# Substitutions in a minibinder against a bacterial isomerase

The binder covers two helices and some neighbouring loop residues on 5-carboxymethyl-2-hydroxymuconate Delta-isomerase from Pseudomonas aeruginosa. This surface mixes alanines and other nonpolar residues with glycines and acidic glutamates.

Target sequence: MPHLVIEATANLRLETSPGELLEQANAALFASGQFGEADIKSRFVTLEAYRQGTAAVERAYLHACLSILDGRDAATRQALGESLCEVLAGAVAGGGEEGVQVSGGEEGVQV

Starting binder, 75 residues: SREAVKRAFRLFLMLRGMPPKYRSLAAALLVKRLLKSDDPEFRRFGREMKARLERGPLSDEDYEEYRRRMERLLQ

Modelled complex:
């Protein structure tokens, strides 16, 4: 039951529309061979209230959480995260530096 | 960096069997990494791929040629 949530600060500049990004992320997840096509569910959430760190500087970030059932090993989870990271980084204007972490069960992945 | 190119190339390989728009996405992401590389051969290859992608989706033949060339550049 893969569920992907992408959360982005409202000030984040994207080179693709949120809908296009979700389609690309779902495609990468399907191409992994880990999930049935119709089982992949994803959504995009714009964060209107957000903060990164304590410095007096404007920052933007993107966080993605991929929730999957247990039973996959660490190498598989890492490969899923790396694939998502490349898709997400490619969508962020100015070159994203966000990582994607994948965890089993109902735990999340952070970018 | 060379590691970033390798990660983008892994995605490029993984999307081989997907519809053309996803292969073109993977190619575009690889181009971004190649253009930022310190290696002038990577940058040159990136510029070539970028120009090709501007003309339309990659044919199967172009995809396989770029795959082989990237493999040679990475050893």
């Amino acid at each position: 039951m893969p569920h992907l949530v992408i959360e982005a600060t409202a000030n984040l500049r994207l080179e693709t529309s949120p809908g296009e990004l979700l389609e690309q992320a779902n495609a990468a997840l399907f191409a992994s061979g880990q999930f049935g096509e119709a089982d992949i569910k994803s959504r995009f959430v714009t964060l209107e209230a957000y903060r990164q760190g304590t410095a007096a500087v404007e920052r933007a970030y993107l966080h993605a959480c991929l929730s999957i059932l247990d039973g996959r090993d660490a190498a598989t989870r890492q490969a899923l995260g790396e694939s998502l990271c490349e898709v997400l980084a490619g969508a962020v204007a100015g070159g994203g530096e966000e990582g994607v972490q994948v965890s089993g069960g109902e735990e999340g992945v952070q970018v | 960096s060379r590691e970033a190119v390798k990660r983008a190339f892994r995605l490029f390989l993984m999307l081989r069997g997907m519809p053309p728009k996803y292969r073109s996405l993977a190619a575009a992401l690889l181009v971004k990494r190649l253009l930022k590389s310190d290696d002038p051969e990577f940058r040159r290859f990136g510029r070539e791929m970028k120009a090709r992608l501007e003309r339309g989706p990659l044919s199967d033949e172009d995809y396989e040629e770029y795959r082989r060339r990237m493999e040679r550049l990475l050893q």

All structures and changes in binding described here are computed, and none has been checked by measurement. Each trial alters the incumbent, the best design so far. Substituted residues always belong to the binder, and the residues they touch belong to the target.

1. Leu29, in the binder's second helix, rests against target Gly90. After Leu29Arg, does the binder bind more or less avidly? Less avidly, the prediction says, and no dependable bound arrangement emerges. Glycine leaves the backbone exposed, and leucine probably fits against it better than a long, charged arginine does.

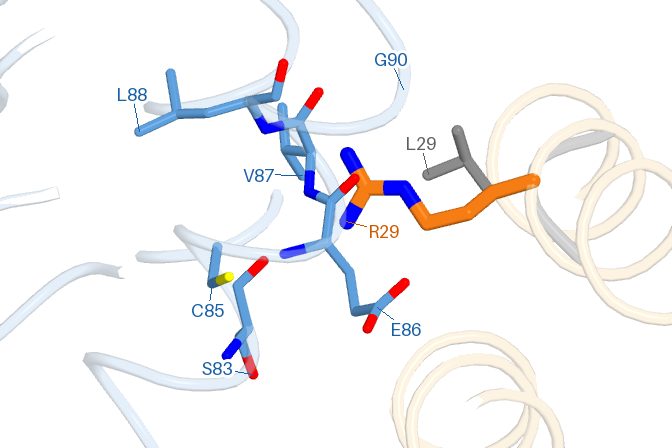
Leu29Arg overlaid on the incumbent's pose near target Glu86, Val87 and Gly90, with the old side chain gray, the new one orange and target residues blue. Only one of the repeated predictions is pictured each time, with dashes for its possible hydrogen bonds; the description keeps to bonds found in a majority of the models.

2. Ala8, in the first helix, grazes target Glu86, Leu25 in the second lies against Gln24, and Arg33 forms a salt bridge with Glu86. How does a variant with Ala8His, Leu25Ile and Arg33Val compare with the incumbent? It is predicted to underperform badly, and its placement is uncertain. Valine cannot replace arginine's charge pairing, though the other substitutions may share the blame.

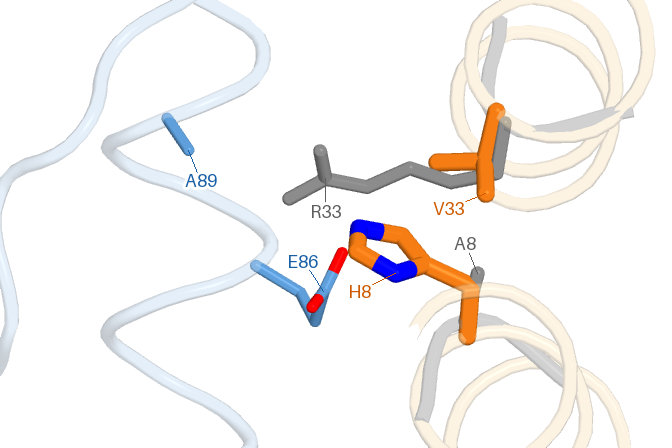
Arg33Val and Ala8His overlaid on the incumbent's pose, with target Glu86 and Ala89.

3. Leu11, in the first helix, lightly touches target Ala28, Ser83, Glu86 and Val87. Is Leu11Ile, joined by Leu25Met at the Gln24 contact and Arg33Ala at the Glu86 salt bridge, a gain, a loss or neutral? A predicted loss, without a reliable docking. The first two substitutions preserve nonpolar character, so the missing arginine is again a plausible, unproven cause.

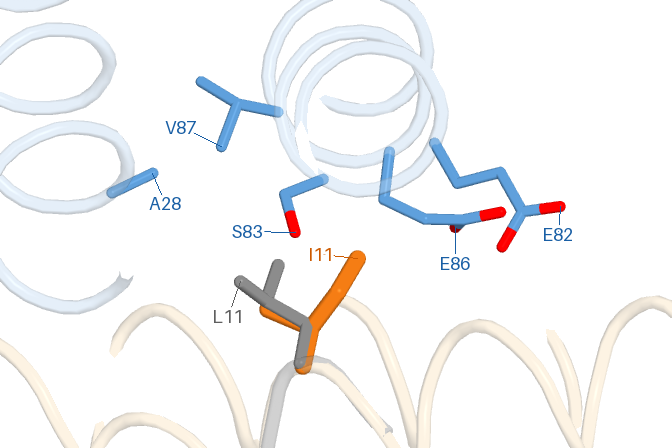
Leu11Ile overlaid on the incumbent's pose, with target Ala28, Ser83, Glu86 and Val87.

4. Arg7, in the first helix, also lies against target Glu86 and pairs with its charge, while Lys36 in the second just reaches Gly95. How does binding shift, if at all, with Arg7Tyr, Lys36Tyr and Leu25His beside Gln24? It shifts sharply downward in the model, and the interface is unresolved. Removing two positive charges may weaken attraction to this acidic surface, although the histidine could also contribute.

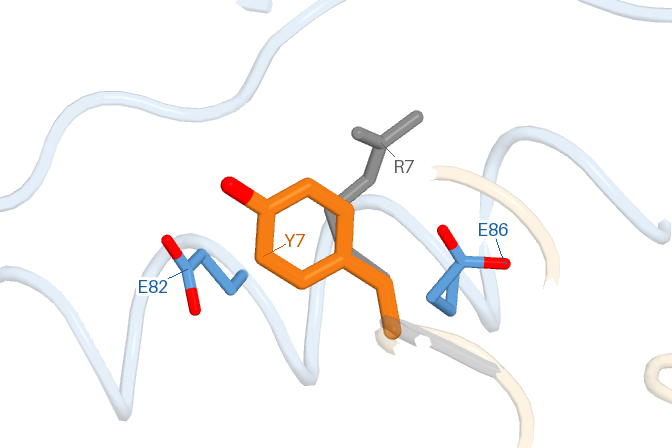
Arg7Tyr overlaid on the incumbent's pose, with target Glu82 and Glu86.

5. Ala4, in the first helix, skims target Glu86, Leu11 has its light contacts, and Met18, in the loop between the helices, covers Ala27, Phe30 and Ala31. Do Ala4Val, Leu11Phe and Met18Phe make binding more or less avid? Less avid, by prediction, with no trustworthy complex to inspect. A rigid ring may follow the patch under Met18 less well than flexible methionine, but no substitution is isolated here.

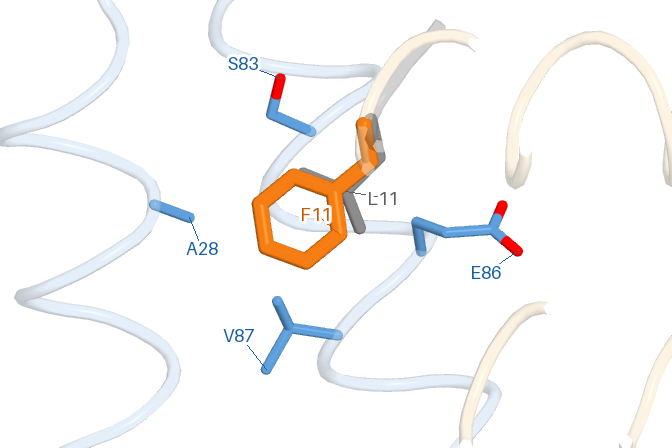
Leu11Phe with target Ala28, Ser83, Glu86 and Val87.

6. Lys32, in the second helix, forms a salt bridge with target Glu15 and a hydrogen bond to the backbone of Gly90. How does Lys32Ser measure up to the incumbent? It is expected to fall far short, and it finds no convincing position on the target. Serine is uncharged and much shorter, so it probably loses both links to the target's loop and helix.

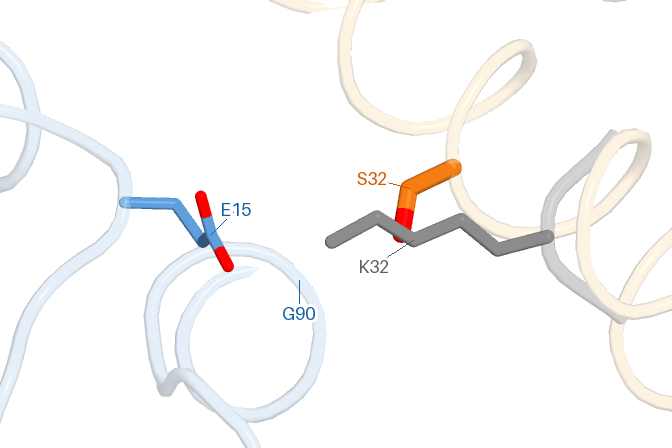
Lys32Ser with target Glu15 and Gly90.

7. Lys21, near the start of the second helix, pairs with target Glu23. Is Lys21Asp a gain, a loss or neutral? A large computed loss, with the binding mode left in doubt. Aspartate puts a negative charge opposite a glutamate, likely turning attraction into repulsion.

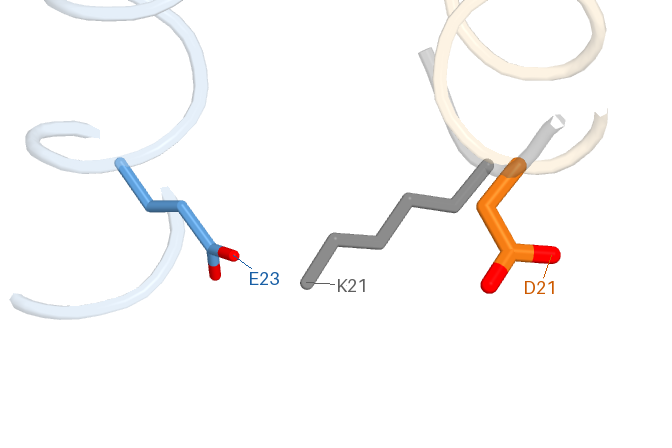
Lys21Asp overlaid on the incumbent's pose, with target Glu23.

8. Arg10, in the first helix, brushes target Glu82, while Leu25 and Leu29 meet Gln24 and Gly90. Which way does binding move with Arg10Ala, Leu25Ile and Leu29Ile? Downward, according to the model, which cannot place the variant securely. Isoleucine branches closer to the backbone than leucine and may fit these helical sites less well, while losing Arg10 could also matter.

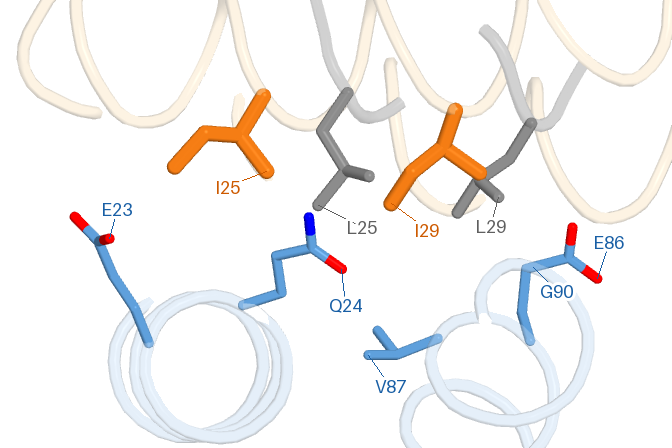
Leu29Ile and Leu25Ile with target Gln24, Val87 and Gly90.

9. Leu25 lies against target Gln24. After Leu25Phe, is binding more or less avid? More avid, the prediction suggests, and this variant becomes the incumbent. Phe25 keeps Gln24 and also reaches Val87, while binder Leu11 settles against Glu86. The larger ring spans the two target helices, probably burying nonpolar surface that leucine left open.

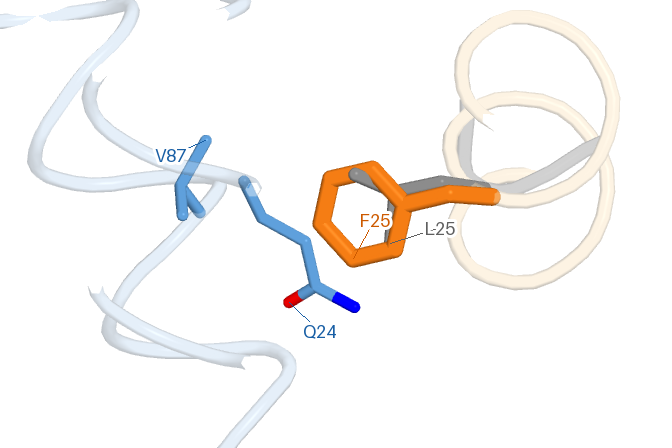
Leu25Phe with target Gln24 and Val87.

10. Along the first helix, Leu11 now contacts target Glu86 and Val87, Met14 covers Ala28, Ala31 and Ser32, and Leu15 meets Ala31. How do Leu11Phe, Met14Ser and Leu15Met fare against the incumbent? They are predicted to outperform it by a wide margin, and all are carried forward. Phe11 adds Ala28 and Ser83, Ser14 only skims Ala31 and Ser83, and Met15 lies on Ala27 and Ala28. Shrinking residue 14 may make room for its neighbours to repack. Phe11 also appeared in the fifth trial's weaker design, so the credit belongs to the combination.

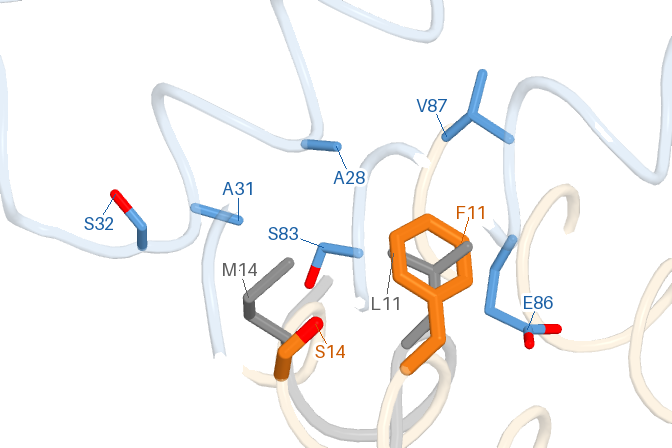
Leu11Phe and Met14Ser with target Ala28, Ala31, Ser32, Ser83, Glu86 and Val87.

11. Arg10 now forms a salt bridge with target Glu82, Met18 covers Ala27, Phe30 and Ala31, and Phe25 spans Gln24 and Val87. Do Arg10Lys, Met18Arg and Phe25Ser amount to a gain, a loss or neither? A heavy predicted loss, and no clear interface forms. Lysine preserves the charge at 10, so the likelier causes are a charge on the nonpolar patch and the removal of the ring.

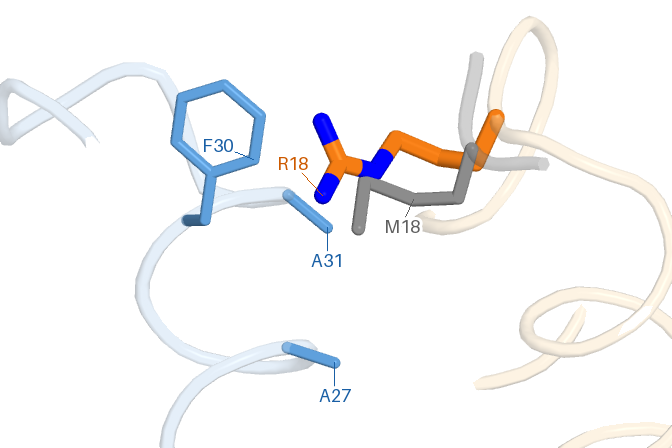
Met18Arg overlaid on the incumbent's pose, with target Ala27, Phe30 and Ala31.

12. Met18 and Phe25 hold those same contacts, and Leu29 now leans on target Glu86. How does binding shift with Met18Phe, Phe25Tyr and Leu29Lys? Steeply downward in the calculation, with no settled orientation. Lysine might seem suited to a nearby glutamate, but any benefit fails to show. An awkward ring at 18, a buried hydroxyl at 25 or the lost leucine could each be responsible.

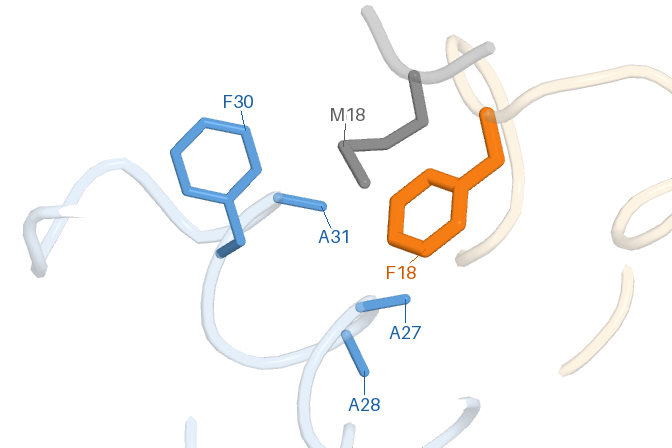
Met18Phe with target Ala27, Ala28, Phe30 and Ala31.

13. Arg10 pairs with target Glu82, Phe11 contacts Ala28, Ser83, Glu86 and Val87, and Phe25 meets Gln24 and Val87. After Arg10Phe, Phe11Leu and Phe25Ile, is the binder more or less avid? Much less avid, as modelled. Phe10 trades the salt bridge for contact with Ala79, Leu11 retains Ala28 and Glu86, and Ile25 keeps only Gln24. Binder Ala8 moves against Glu86, but this apparently cannot offset losing the charge pair and the packing on Val87.

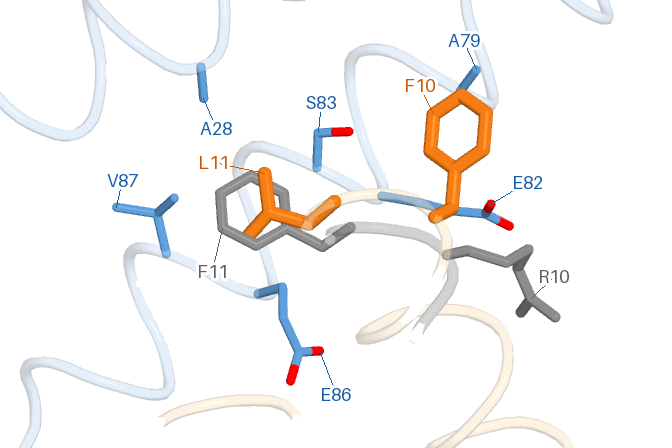
Phe11Leu and Arg10Phe with target Ala28, Ala79, Glu82, Glu86 and Val87.

14. Phe11 sits between the target's helices, Met18 covers the patch around Phe30, and Lys32 links Glu15 and Gly90. How does a design with Phe11Met, Met18Leu and Lys32Glu compare with the incumbent? It is expected to do far worse, and its contacts cannot be read reliably. Charge reversal opposite target Glu15 is the leading suspect, since replacing Lys32 alone was already costly.

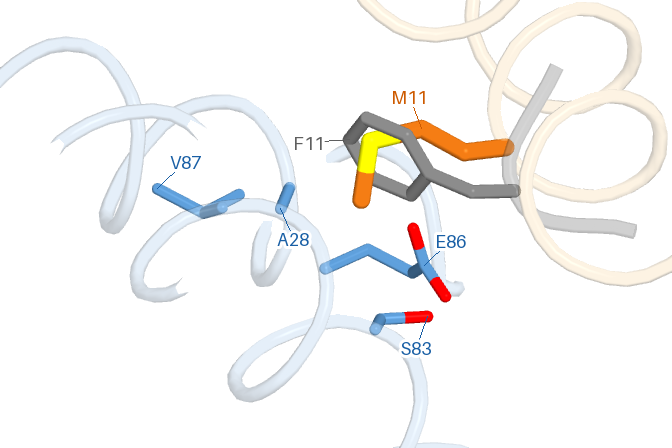
Phe11Met with target Ala28, Ser83, Glu86 and Val87.

15. Ala8 is at the fringe of target Glu86, while Phe11 and Phe25 both press on Val87 and nearby residues. Are Ala8Met, Phe11Gln and Phe25Asp a gain, a loss or neutral together? A large loss is predicted, with no credible docking. Polar groups replace both rings, and burying them, especially the charged aspartate, probably costs favourable interactions with water.

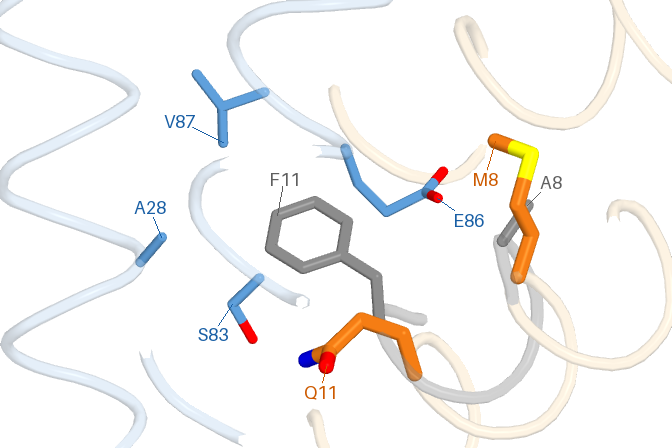
Phe11Gln and Ala8Met overlaid on the incumbent's pose, with target Ala28, Ser83, Glu86 and Val87.

16. Met15 lies on target Ala27 and Ala28, Phe25 on Gln24 and Val87, and Lys32 reaches Glu15 and Gly90. Does binding shift with Met15Ile, Phe25Asn and Lys32His? It drops a long way in the prediction, and the bound position is unclear. Asparagine lacks the ring's nonpolar bulk, and histidine is shorter than lysine and mostly uncharged. Either change could obscure whatever Ile15 does.

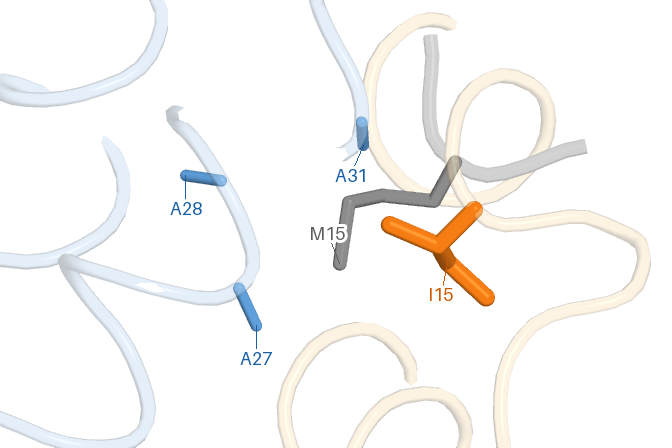
Met15Ile with target Ala27, Ala28 and Ala31.

17. Phe11 contacts target Ala28, Ser83, Glu86 and Val87, Ser14 grazes Ala31 and Ser83, and Pro19 in the loop has no lasting target contact. Do Phe11Leu, Ser14Ala and Pro19Ser make binding more or less avid? More avid, by computation, and this becomes the incumbent. Leu11 rests on Ser83, Ala14 skims Ala31, Ser19 stays clear of the target, and binder Arg7 gains packing against Glu82 and Glu86. These contacts do not readily explain the gain. Alanine may steady the helix or serine relax the loop, but the ring at 11 is evidently dispensable here.

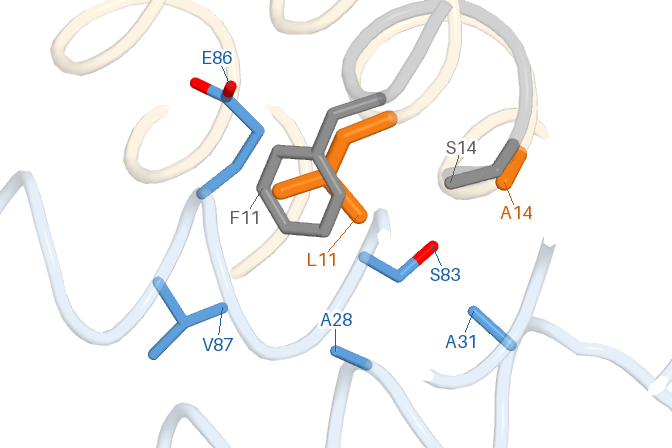
Phe11Leu and Ser14Ala with target Ala28, Ala31, Ser83, Glu86 and Val87.

18. Met18 still covers target Ala27, Phe30 and Ala31. How does Met18Ala stand against the incumbent? It is predicted to underperform. Ala18 makes no persistent contact, and binder Arg7 loses its packing on Glu86. Binder Ala8 and Leu11 now meet Glu86 and Arg33 meets Glu97, but these additions apparently do not make up for uncovering the nonpolar patch.

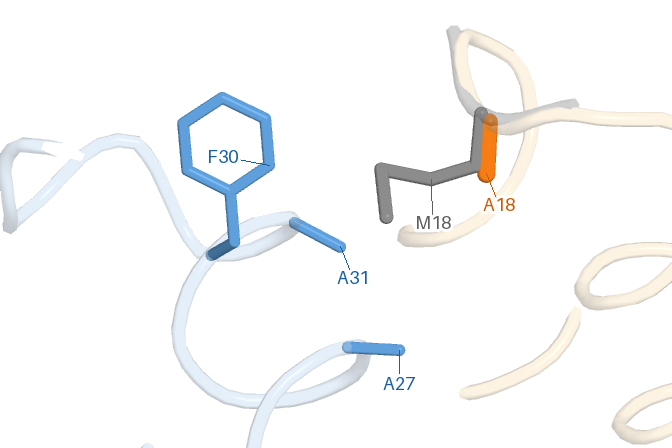
Met18Ala with target Ala27, Phe30 and Ala31.

19. Met18 occupies that patch, Leu29 lightly touches target Glu86, Val87 and Gly90, and Lys36 grazes Gly94 and Gly95. Is the combination of Met18Leu, Leu29Asn and Lys36Arg a gain, a loss or neutral? A large modelled loss. Leu18 keeps methionine's partners, Asn29 lies against Glu86 and hydrogen-bonds to it, and Arg36 bonds to the Gly94 backbone. Binder Leu11 gains Glu86 and Val87, but Arg7 stops packing on Glu86 and Tyr22 loses its hydrogen bond to Glu23. The new bonds may be poor compensation for a disturbed fit elsewhere.

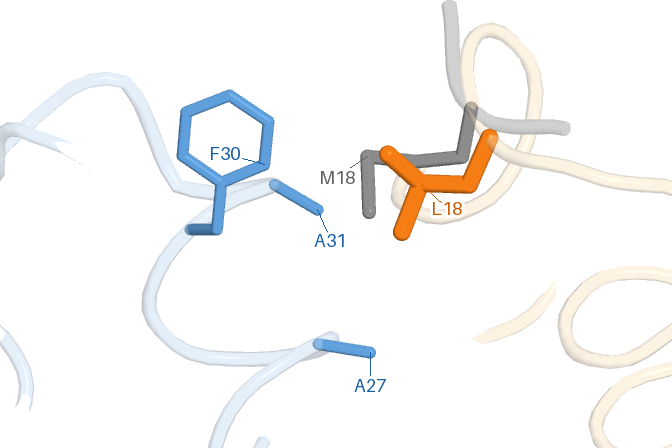
Met18Leu with target Ala27, Phe30 and Ala31.

The best design overall comes from trial 17 and is predicted to bind far better than the start, with a confidently modelled interface. It carries Met14Ala, Leu15Met, Pro19Ser and Leu25Phe, with residue 11 back to leucine.

Final binder: SREAVKRAFRLFLAMRGMSPKYRSFAAALLVKRLLKSDDPEFRRFGREMKARLERGPLSDEDYEEYRRRMERLLQ

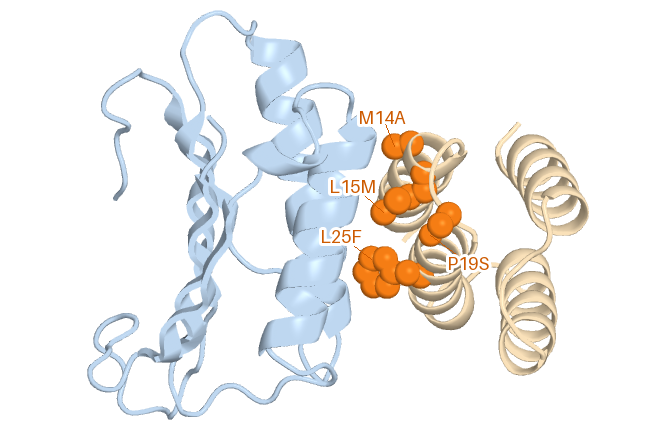
The final complex, with the target pale blue, the binder pale orange and side chains that differ from the start as orange spheres.

The predictions favor a nonpolar centre bordered by positive charges. In the centre, binder Phe25 spans target Gln24 and Val87, Met18 covers Ala27, Phe30 and Ala31, and Met15 lies on Ala27 and Ala28. Leucine or phenylalanine can serve at 11, depending on the neighbours, and a small residue at 14 accompanies the better designs. Leucine remains the preferred choice at 29.

Around the border, binder Lys21 pairs with target Glu23, which binder Tyr22 also hydrogen-bonds. Binder Lys32 holds target Glu15 and the Gly90 backbone, binder Arg7 and Arg33 pair with target Glu86, and binder Arg10 with target Glu82. Single substitutions support the choices at 18, 21, 25, 29 and 32, while the others rest on combinations or modelled contacts. The predictions argue against removing or reversing the border charges, cutting residue 18 down to alanine, and putting small polar or charged side chains at 25 or 29.